The target is a DNA-binding response regulator from Runella, possibly just one domain of it.

Target sequence: MYMLFIADDHRLFVDGLRFIIDYATDYKLAGVVHNGHEVMPFLKKQPIDVLLLDIDLPGKSGKEVAIEVKRHYPKDELLLVKE

Starting nanobody, numbered sequentially along the chain: QVQLQESGGGLVQAGGSLRLSCAASERTPRVLVEGWFRQGPGKEREFAAAIIIPIGRTYYADSVKGRFTISRDNDKNTVYLQMNSLKPDDTAVYYCAALKLGKMNELLDPSDYNYWGQGTQVTVSS

Backbone model:
């Protein structure tokens, strides 16, 4: 089972999404944030396996966040996406 | 290992439609993304569409947005690309691809995709 964290500025229906992911996949939704500044504080509190990261994230850009995550959490896997 | 097989290519007049299929030989738990890339004459392989398997979210290149629709049948391990309002510029070899995550992966970068089909030719006549 893999812990999935989503950083995306689109408002998601978190409760519905969590149910679908946890029930129907090998993943469990660890959380969703909508601002780049929220990513590193989340990671300090909860380990994850996979970060789905929007490049065009408000606050701190997804590219800057990816660099920081790679430096401090090198075992975490990242998927960078762009709308 | 996963093997990908495209079908549905062919010759179509501008304004027409085609539906591409990509059958996967098995479901692989760590494959996060399935998508389509295309390579036109004299061009580099470029992203067309992708679906994030766990969440069903879809992404499209600007050049195909609104005309192409990616979808997935989980029971058949098959991804589809519905191509509508086709233009001569859509002429390309279309490749199905799948991404098994590594440490840092970009959705739009073909070099990050681990599994590829052999390609199917789409030709749009004017």
């Amino acid at each position: 089972m893999y812990m999935l964290f989503i950083a995306d500025d689109h408002r998601l229906f978190v409760d519905g999404l969590r149910f679908i992911i946890d029930y129907a996949t090998d993943y469990k939704l660890a959380g969703v944030v909508h601002n780049g500044h929220e990513v590193m504080p989340f990671l300090k509190k909860q380990p994850i396996d996979v970060l789905l990261l929007d490049i065009d994230l408000p606050g701190k850009s997804g590219k800057e966040v990816a660099i920081e995550v790679k430096r401090h959490y090198p075992k975490d896997e990242l998927l960078l996406v762009k709308e | 290992q996963v093997q990908l097989q495209e079908s549905g290519g062919g010759l179509v007049q501008a304004g027409g439609s085609l539906r591409l299929s990509c059958a996967a030989s098995e479901r692989t738990p760590r494959v996060l993304v399935e998508g389509w890339f295309r390579q036109g004459p004299g061009k580099e392989r470029e992203f067309a569409a992708a679906i994030i398997i766990p969440i069903g979210r879809t992404y499209y290149a600007d050049s195909v947005k609104g005309r192409f629709t990616i979808s997935r049948d989980n029971d058949k391990n098959t991804v589809y690309l519905q191509m509508n309002s086709l233009k001569p510029d859509d002429t390309a070899v279309y490749y199905c691809a799948a991404l098994k995550l590594g440490k840092m992966n970009e959705l739009l970068d073909p070099s990050d995709y681990n599994y590829w089909g052999q390609g199917t030719q789409v030709t749009v006549s004017s």

Every structure here, and every verdict on whether binding rises, falls or holds, is computed rather than measured.

The first design makes the swaps R30L, L101K and G102Y in the starting nanobody, our initial baseline. In CDR1, Arg30 lies against target Tyr2 and forms a salt bridge with Glu77. In CDR3, Leu101 contacts target Val50 and Glu77, while Gly102 only grazes Glu77 and Leu78. Predicted binding is weaker. No reliable pose emerges, so the loss of a charge pair and a greasy contact is only a tentative explanation.

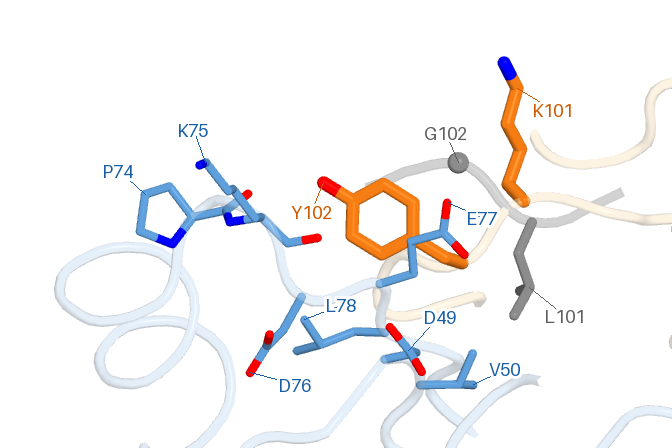
G102Y and L101K, overlaid on the baseline pose near target Val50, Glu77 and Leu78, with old side chains gray, new ones orange and target residues blue. Here and below, any dashes link polar atoms that lie close in one sampled model; a bond that most other predictions lack is treated as absent in the text.

Next come K100E and K103Q, both in CDR3. Lys100 has no lasting target contact; Lys103 hydrogen-bonds to the backbone of target Pro74 and pairs backbones with Leu78. The swaps are predicted to strengthen binding, and this becomes the baseline. Gln103 keeps the pairing and gains a backbone hydrogen bond to target Lys70, while Glu100 makes no steady contact. Shedding positive charge near that lysine may help, though neither swap is tested alone.

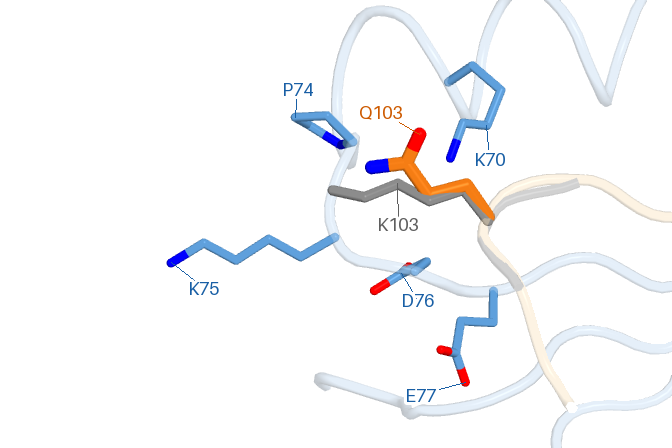
K103Q beside target Lys70 and Pro74.

L101N and G102K replace the leucine on target Val50 and the glycine by Glu77 and Leu78. Predicted affinity is much lower. The binder cannot be placed with confidence, but a polar asparagine plausibly makes a poor partner for valine.

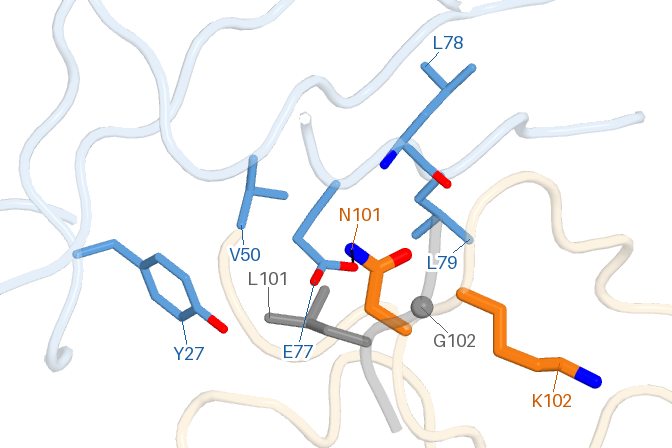
L101N and G102K near target Val50, Glu77 and Leu78.

The fourth design combines V33I, R57I and G102S. Val33 skims target Leu79 and Gly102 skims Glu77 and Leu78, while Arg57, in CDR2, forms a salt bridge with target Asp8 and a hydrogen bond with His10. The set is predicted to diminish binding sharply. Ile33 now meets target Leu79, Ile57 meets Leu17, and Ser102 pairs backbones with Leu78. These gains apparently fail to repay the lost polar bonds and the CDR1 contacts that binder Pro29 and Leu32 give up.

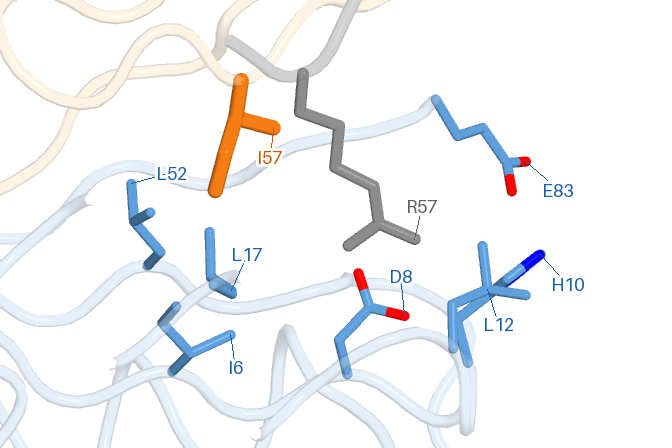
R57I among target Asp8, His10 and Leu17.

Another design pairs V33I with G102R, again changing two residues that hardly reach the target. Predicted binding is far weaker. Ile33 rests on target Leu79, and Arg102 forms no salt bridge with nearby Glu77. The contacts explain little, although V33I is now common to two large losses.

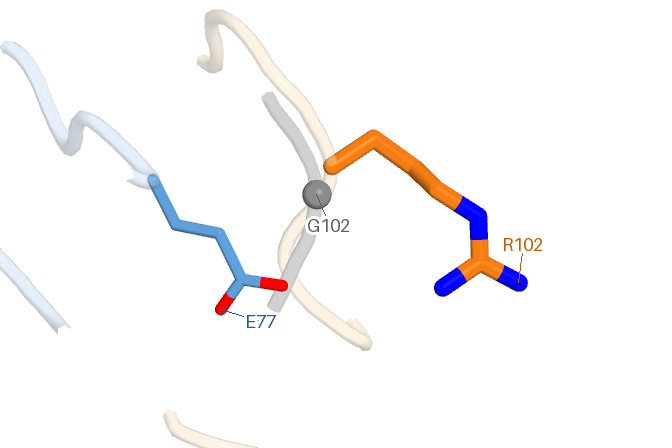
G102R next to target Glu77.

R57I and Q103K remove the arginine's bonds to target Asp8 and His10 and replace the glutamine at target Lys70. This is predicted to weaken binding. Ile57 settles against target Phe13 and Leu17, Lys103 returns to Pro74, and CDR1 loses contacts with target Asp26 and Tyr27. Isoleucine may cover too little surface to make up for the arginine, but the restored lysine could also be responsible.

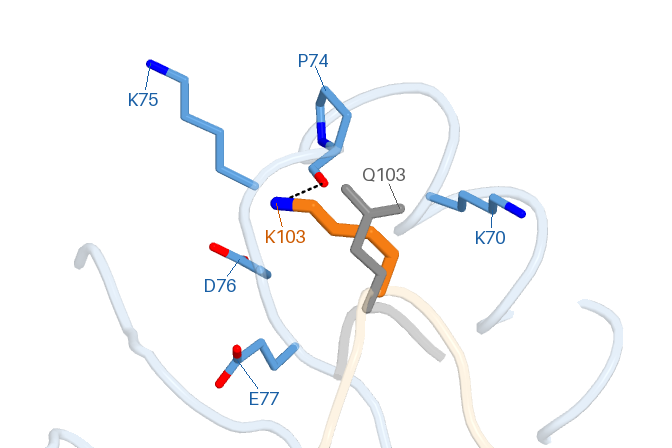
Q103K beside target Lys70 and Pro74.

The seventh design carries R30K and L107R. Arg30 engages target Tyr2 and Glu77; Leu107, in CDR3, pairs backbones with target Leu80 and leans on Val81. Predicted affinity is markedly lower. Lys30 preserves both contacts, whereas Arg107 abandons its two partners for target Lys82. That suggests position 107 needs a hydrophobic side chain to hold the loop along the target strand.

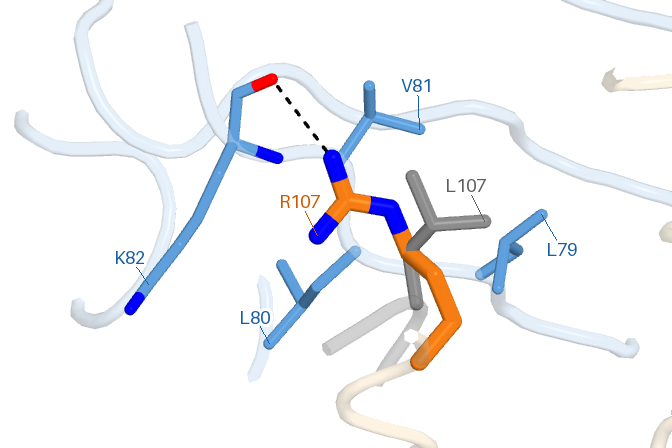
L107R along target Leu80, Val81 and Lys82.

I55V and Y59T alter CDR2, where Ile55 sits on the target's helical Leu17 and Ile21 and Tyr59 covers Val81 and Glu83. Together they are predicted to weaken binding greatly. Val55 keeps both partners and adds target Leu52, but Thr59 scarcely reaches the target. The missing aromatic ring is the likelier cause.

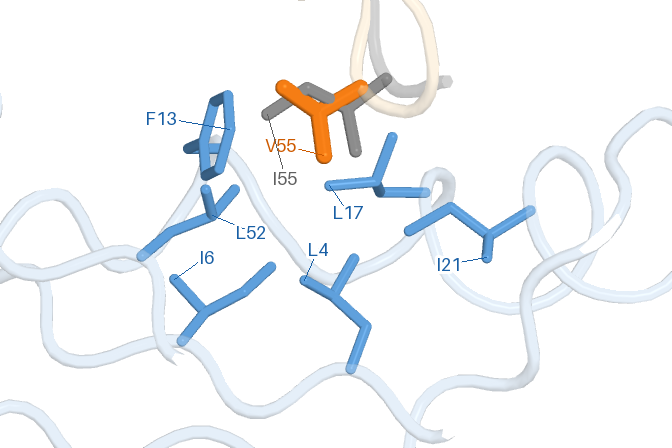
I55V facing target Leu17, Ile21 and Leu52.

With L32K and L101D, charges replace Leu32, which touches target Tyr27 and Leu79, and Leu101, which touches Val50. Predicted binding is much weaker, with no trustworthy pose. Burying charges against these hydrophobic strand residues would be costly, and every replacement of Leu101 so far has come with an uncertain pose.

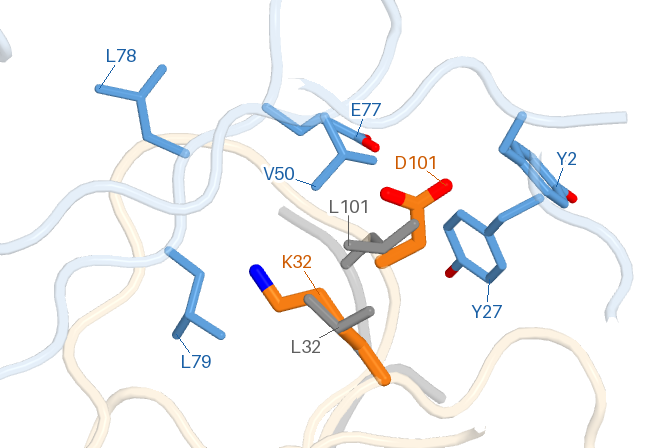
L32K and L101D, overlaid on the baseline pose near target Tyr27, Val50 and Leu79.

The tenth design introduces Y59W and L108P. Tyr59 spans target Val81 and Glu83, and Leu108 lies against Lys82. The pair is predicted to diminish binding substantially. Trp59 retains only Val81, Pro108 has no steady partner, and binder Leu107 loses its backbone bond to target Leu80. Proline may distort the neighboring backbone, and tryptophan may fit less well than tyrosine.

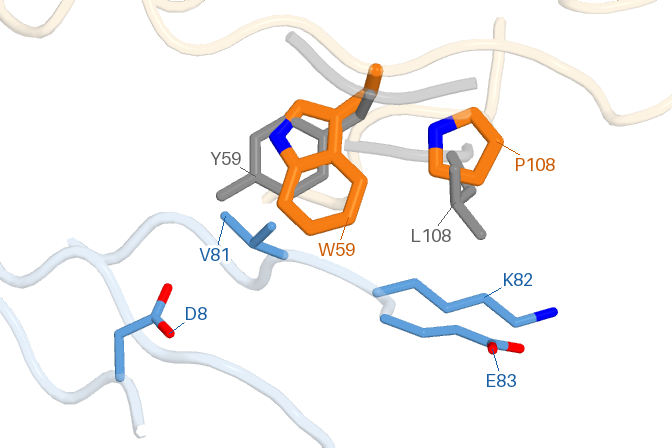
Y59W and L108P around target Val81, Lys82 and Glu83.

G102A and L107T change the glycine near target Glu77 and the leucine that holds Leu80 and Val81. Predicted affinity is far lower. Ala102 stays peripheral, while Thr107 loses both the backbone bond and the packing. As with arginine, a more polar residue at 107 seems unable to secure the loop.

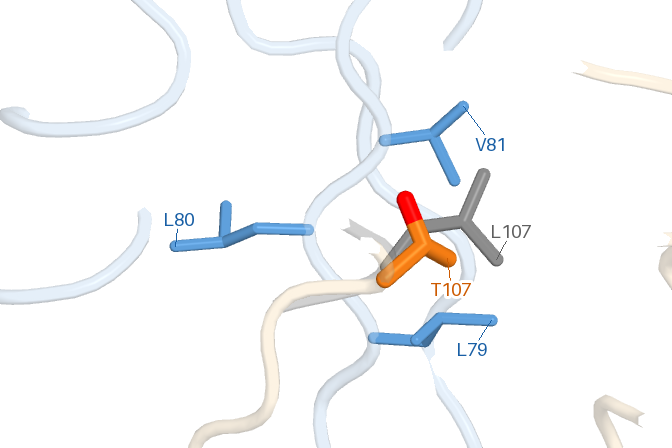
L107T beside target Leu79, Leu80 and Val81.

Now take R57W and L107I. Arg57 bonds to target Asp8 and His10, and Leu107 holds Leu80 and Val81. The swaps are predicted to boost binding, making this the baseline. Ile107 preserves the leucine's contacts. Trp57 spreads across target Ile6, Asp8, Arg11, Phe13, Leu17 and Leu52, and binder Ile52 and Thr58 also gain contacts. The broad ring probably fills a largely hydrophobic hollow that isoleucine could not, offsetting the lost salt bridge.

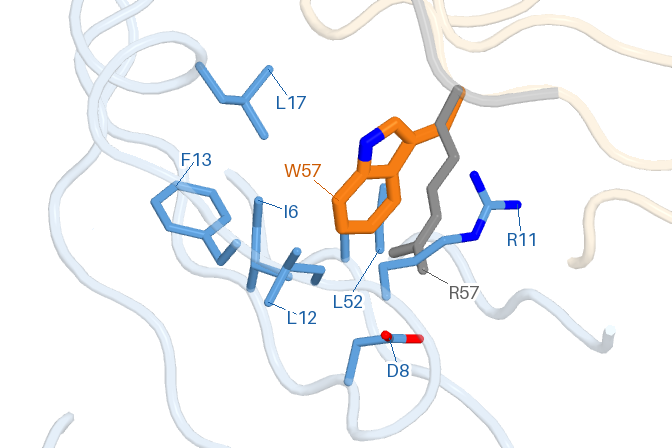
R57W among target Ile6, Asp8, Arg11, Phe13, Leu17 and Leu52.

Y59N and N105F follow. Tyr59 now contacts target Arg11, Val81 and Glu83, and Asn105, in CDR3, pairs backbones with target Leu78 and Leu80 and makes an extra hydrogen bond to Leu78. Predicted binding is considerably weaker. Asn59 only brushes the target, and Phe105 keeps the pairing without the extra bond. Either loss could matter.

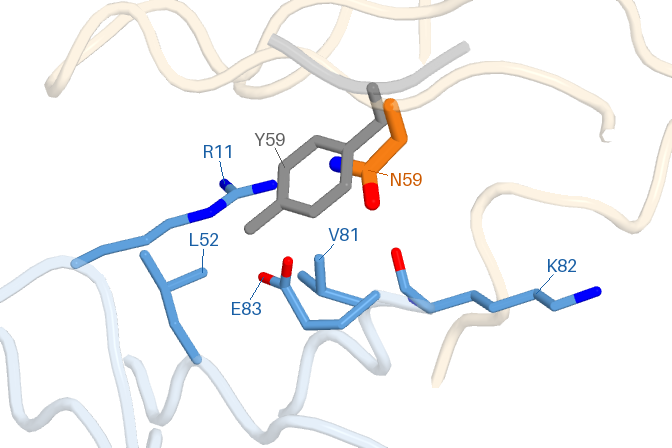
Y59N near target Arg11, Val81 and Glu83.

G102S and E106D affect marginal contacts, Gly102 with target Glu77 and Leu78, and Glu106 with Leu80. Predicted affinity is essentially unchanged, and the baseline stays. Both new residues remain at the fringe. Serine thus seems tolerable at 102, which points toward the other swaps in the fourth design.

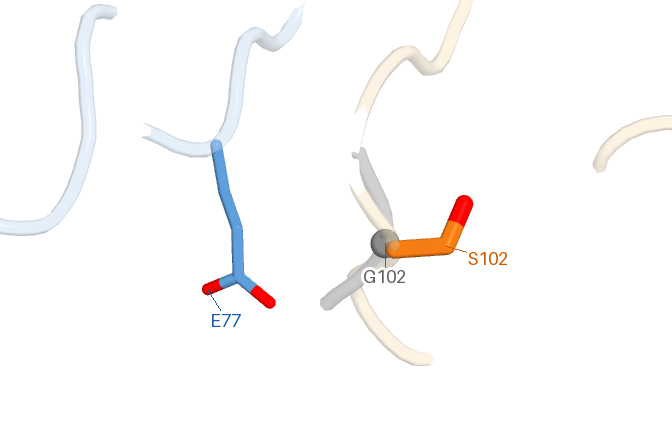
G102S next to target Glu77.

The fifteenth design brings V31I, P54V and L108D. Val31 has no stable target contact, Pro54 in CDR2 sits on target Thr25 and Tyr27, and Leu108 touches Lys82. Predicted binding is stronger, and all three swaps enter the baseline. Val54 keeps the proline's partners, while Ile31 and Asp108 make no steady contacts, so the contacts do not explain the gain. They do suggest that packing on target Lys82 is dispensable.

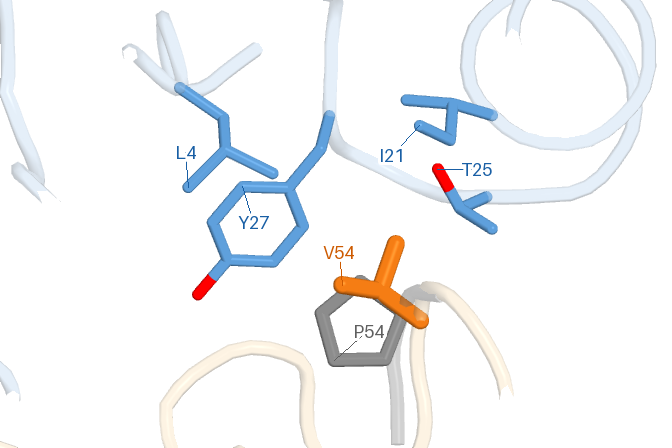
P54V against target Thr25 and Tyr27.

Then come R27A, P29T and N105Y. Binder Arg27 has no steady partner, Pro29 touches target Tyr2 and Asp26 and makes a backbone hydrogen bond to Tyr27, and Asn105 engages target Leu78, Leu79 and Leu80. The combination is predicted to weaken binding. Ala27 stays out of contact, and Thr29 keeps only Asp26. Tyr105 retains the backbone pairing but loses the Leu79 contact and, like phenylalanine, the extra bond to Leu78. Both loops probably lose some grip.

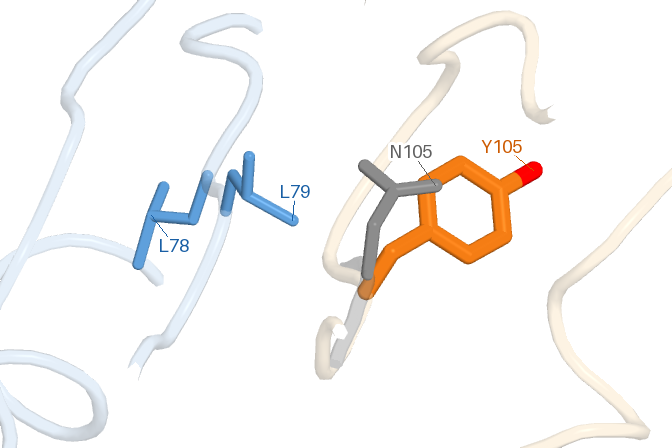
N105Y beside target Leu78 and Leu79.

The best design overall is the fifteenth, carrying V31I, P54V, R57W, K100E, K103Q, L107I and L108D. Its predicted binding is far stronger than the starting nanobody's, and its interface is modelled with confidence.

Final sequence: QVQLQESGGGLVQAGGSLRLSCAASERTPRILVEGWFRQGPGKEREFAAAIIIVIGWTYYADSVKGRFTISRDNDKNTVYLQMNSLKPDDTAVYYCAALELGQMNEIDDPSDYNYWGQGTQVTVSS

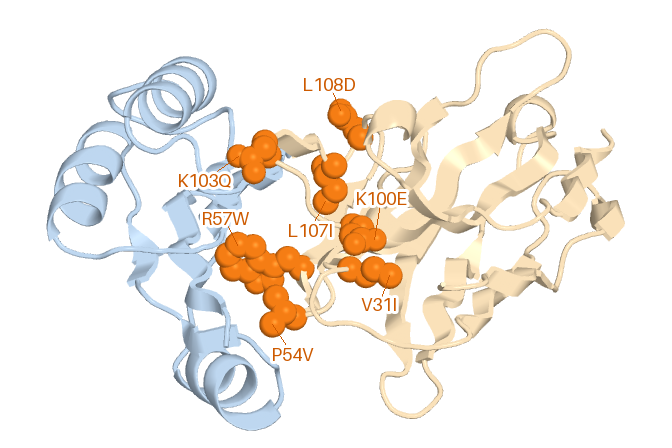
The final complex, with the target pale blue, the binder pale orange and side chains that differ from the start as orange spheres.

For this target, the predictions favor a CDR3 that pairs backbones with target Leu78 and Leu80 through binder positions 103, 105 and 107. They favor glutamine at 103 near target Lys70, asparagine at 105, and leucine or isoleucine at 107 on target Val81. Around that pairing, the preferred side chains are mostly hydrophobic: Leu101 on target Val50, Leu32 and Val33 on target Leu79, Val54 on target Tyr27, and Ile55 on the target helix. Tryptophan suits position 57 and tyrosine 59, while Pro29 and a positive residue at 30, facing target Glu77, help hold CDR1.

The predictions argue against polar or charged residues at 32, 101 and 107, aromatics at 105, isoleucine at 33 or 57, proline at 108, and replacing Tyr59. Position 102 is safest as glycine or serine. Because the swaps always came in groups, each single-position preference remains an inference.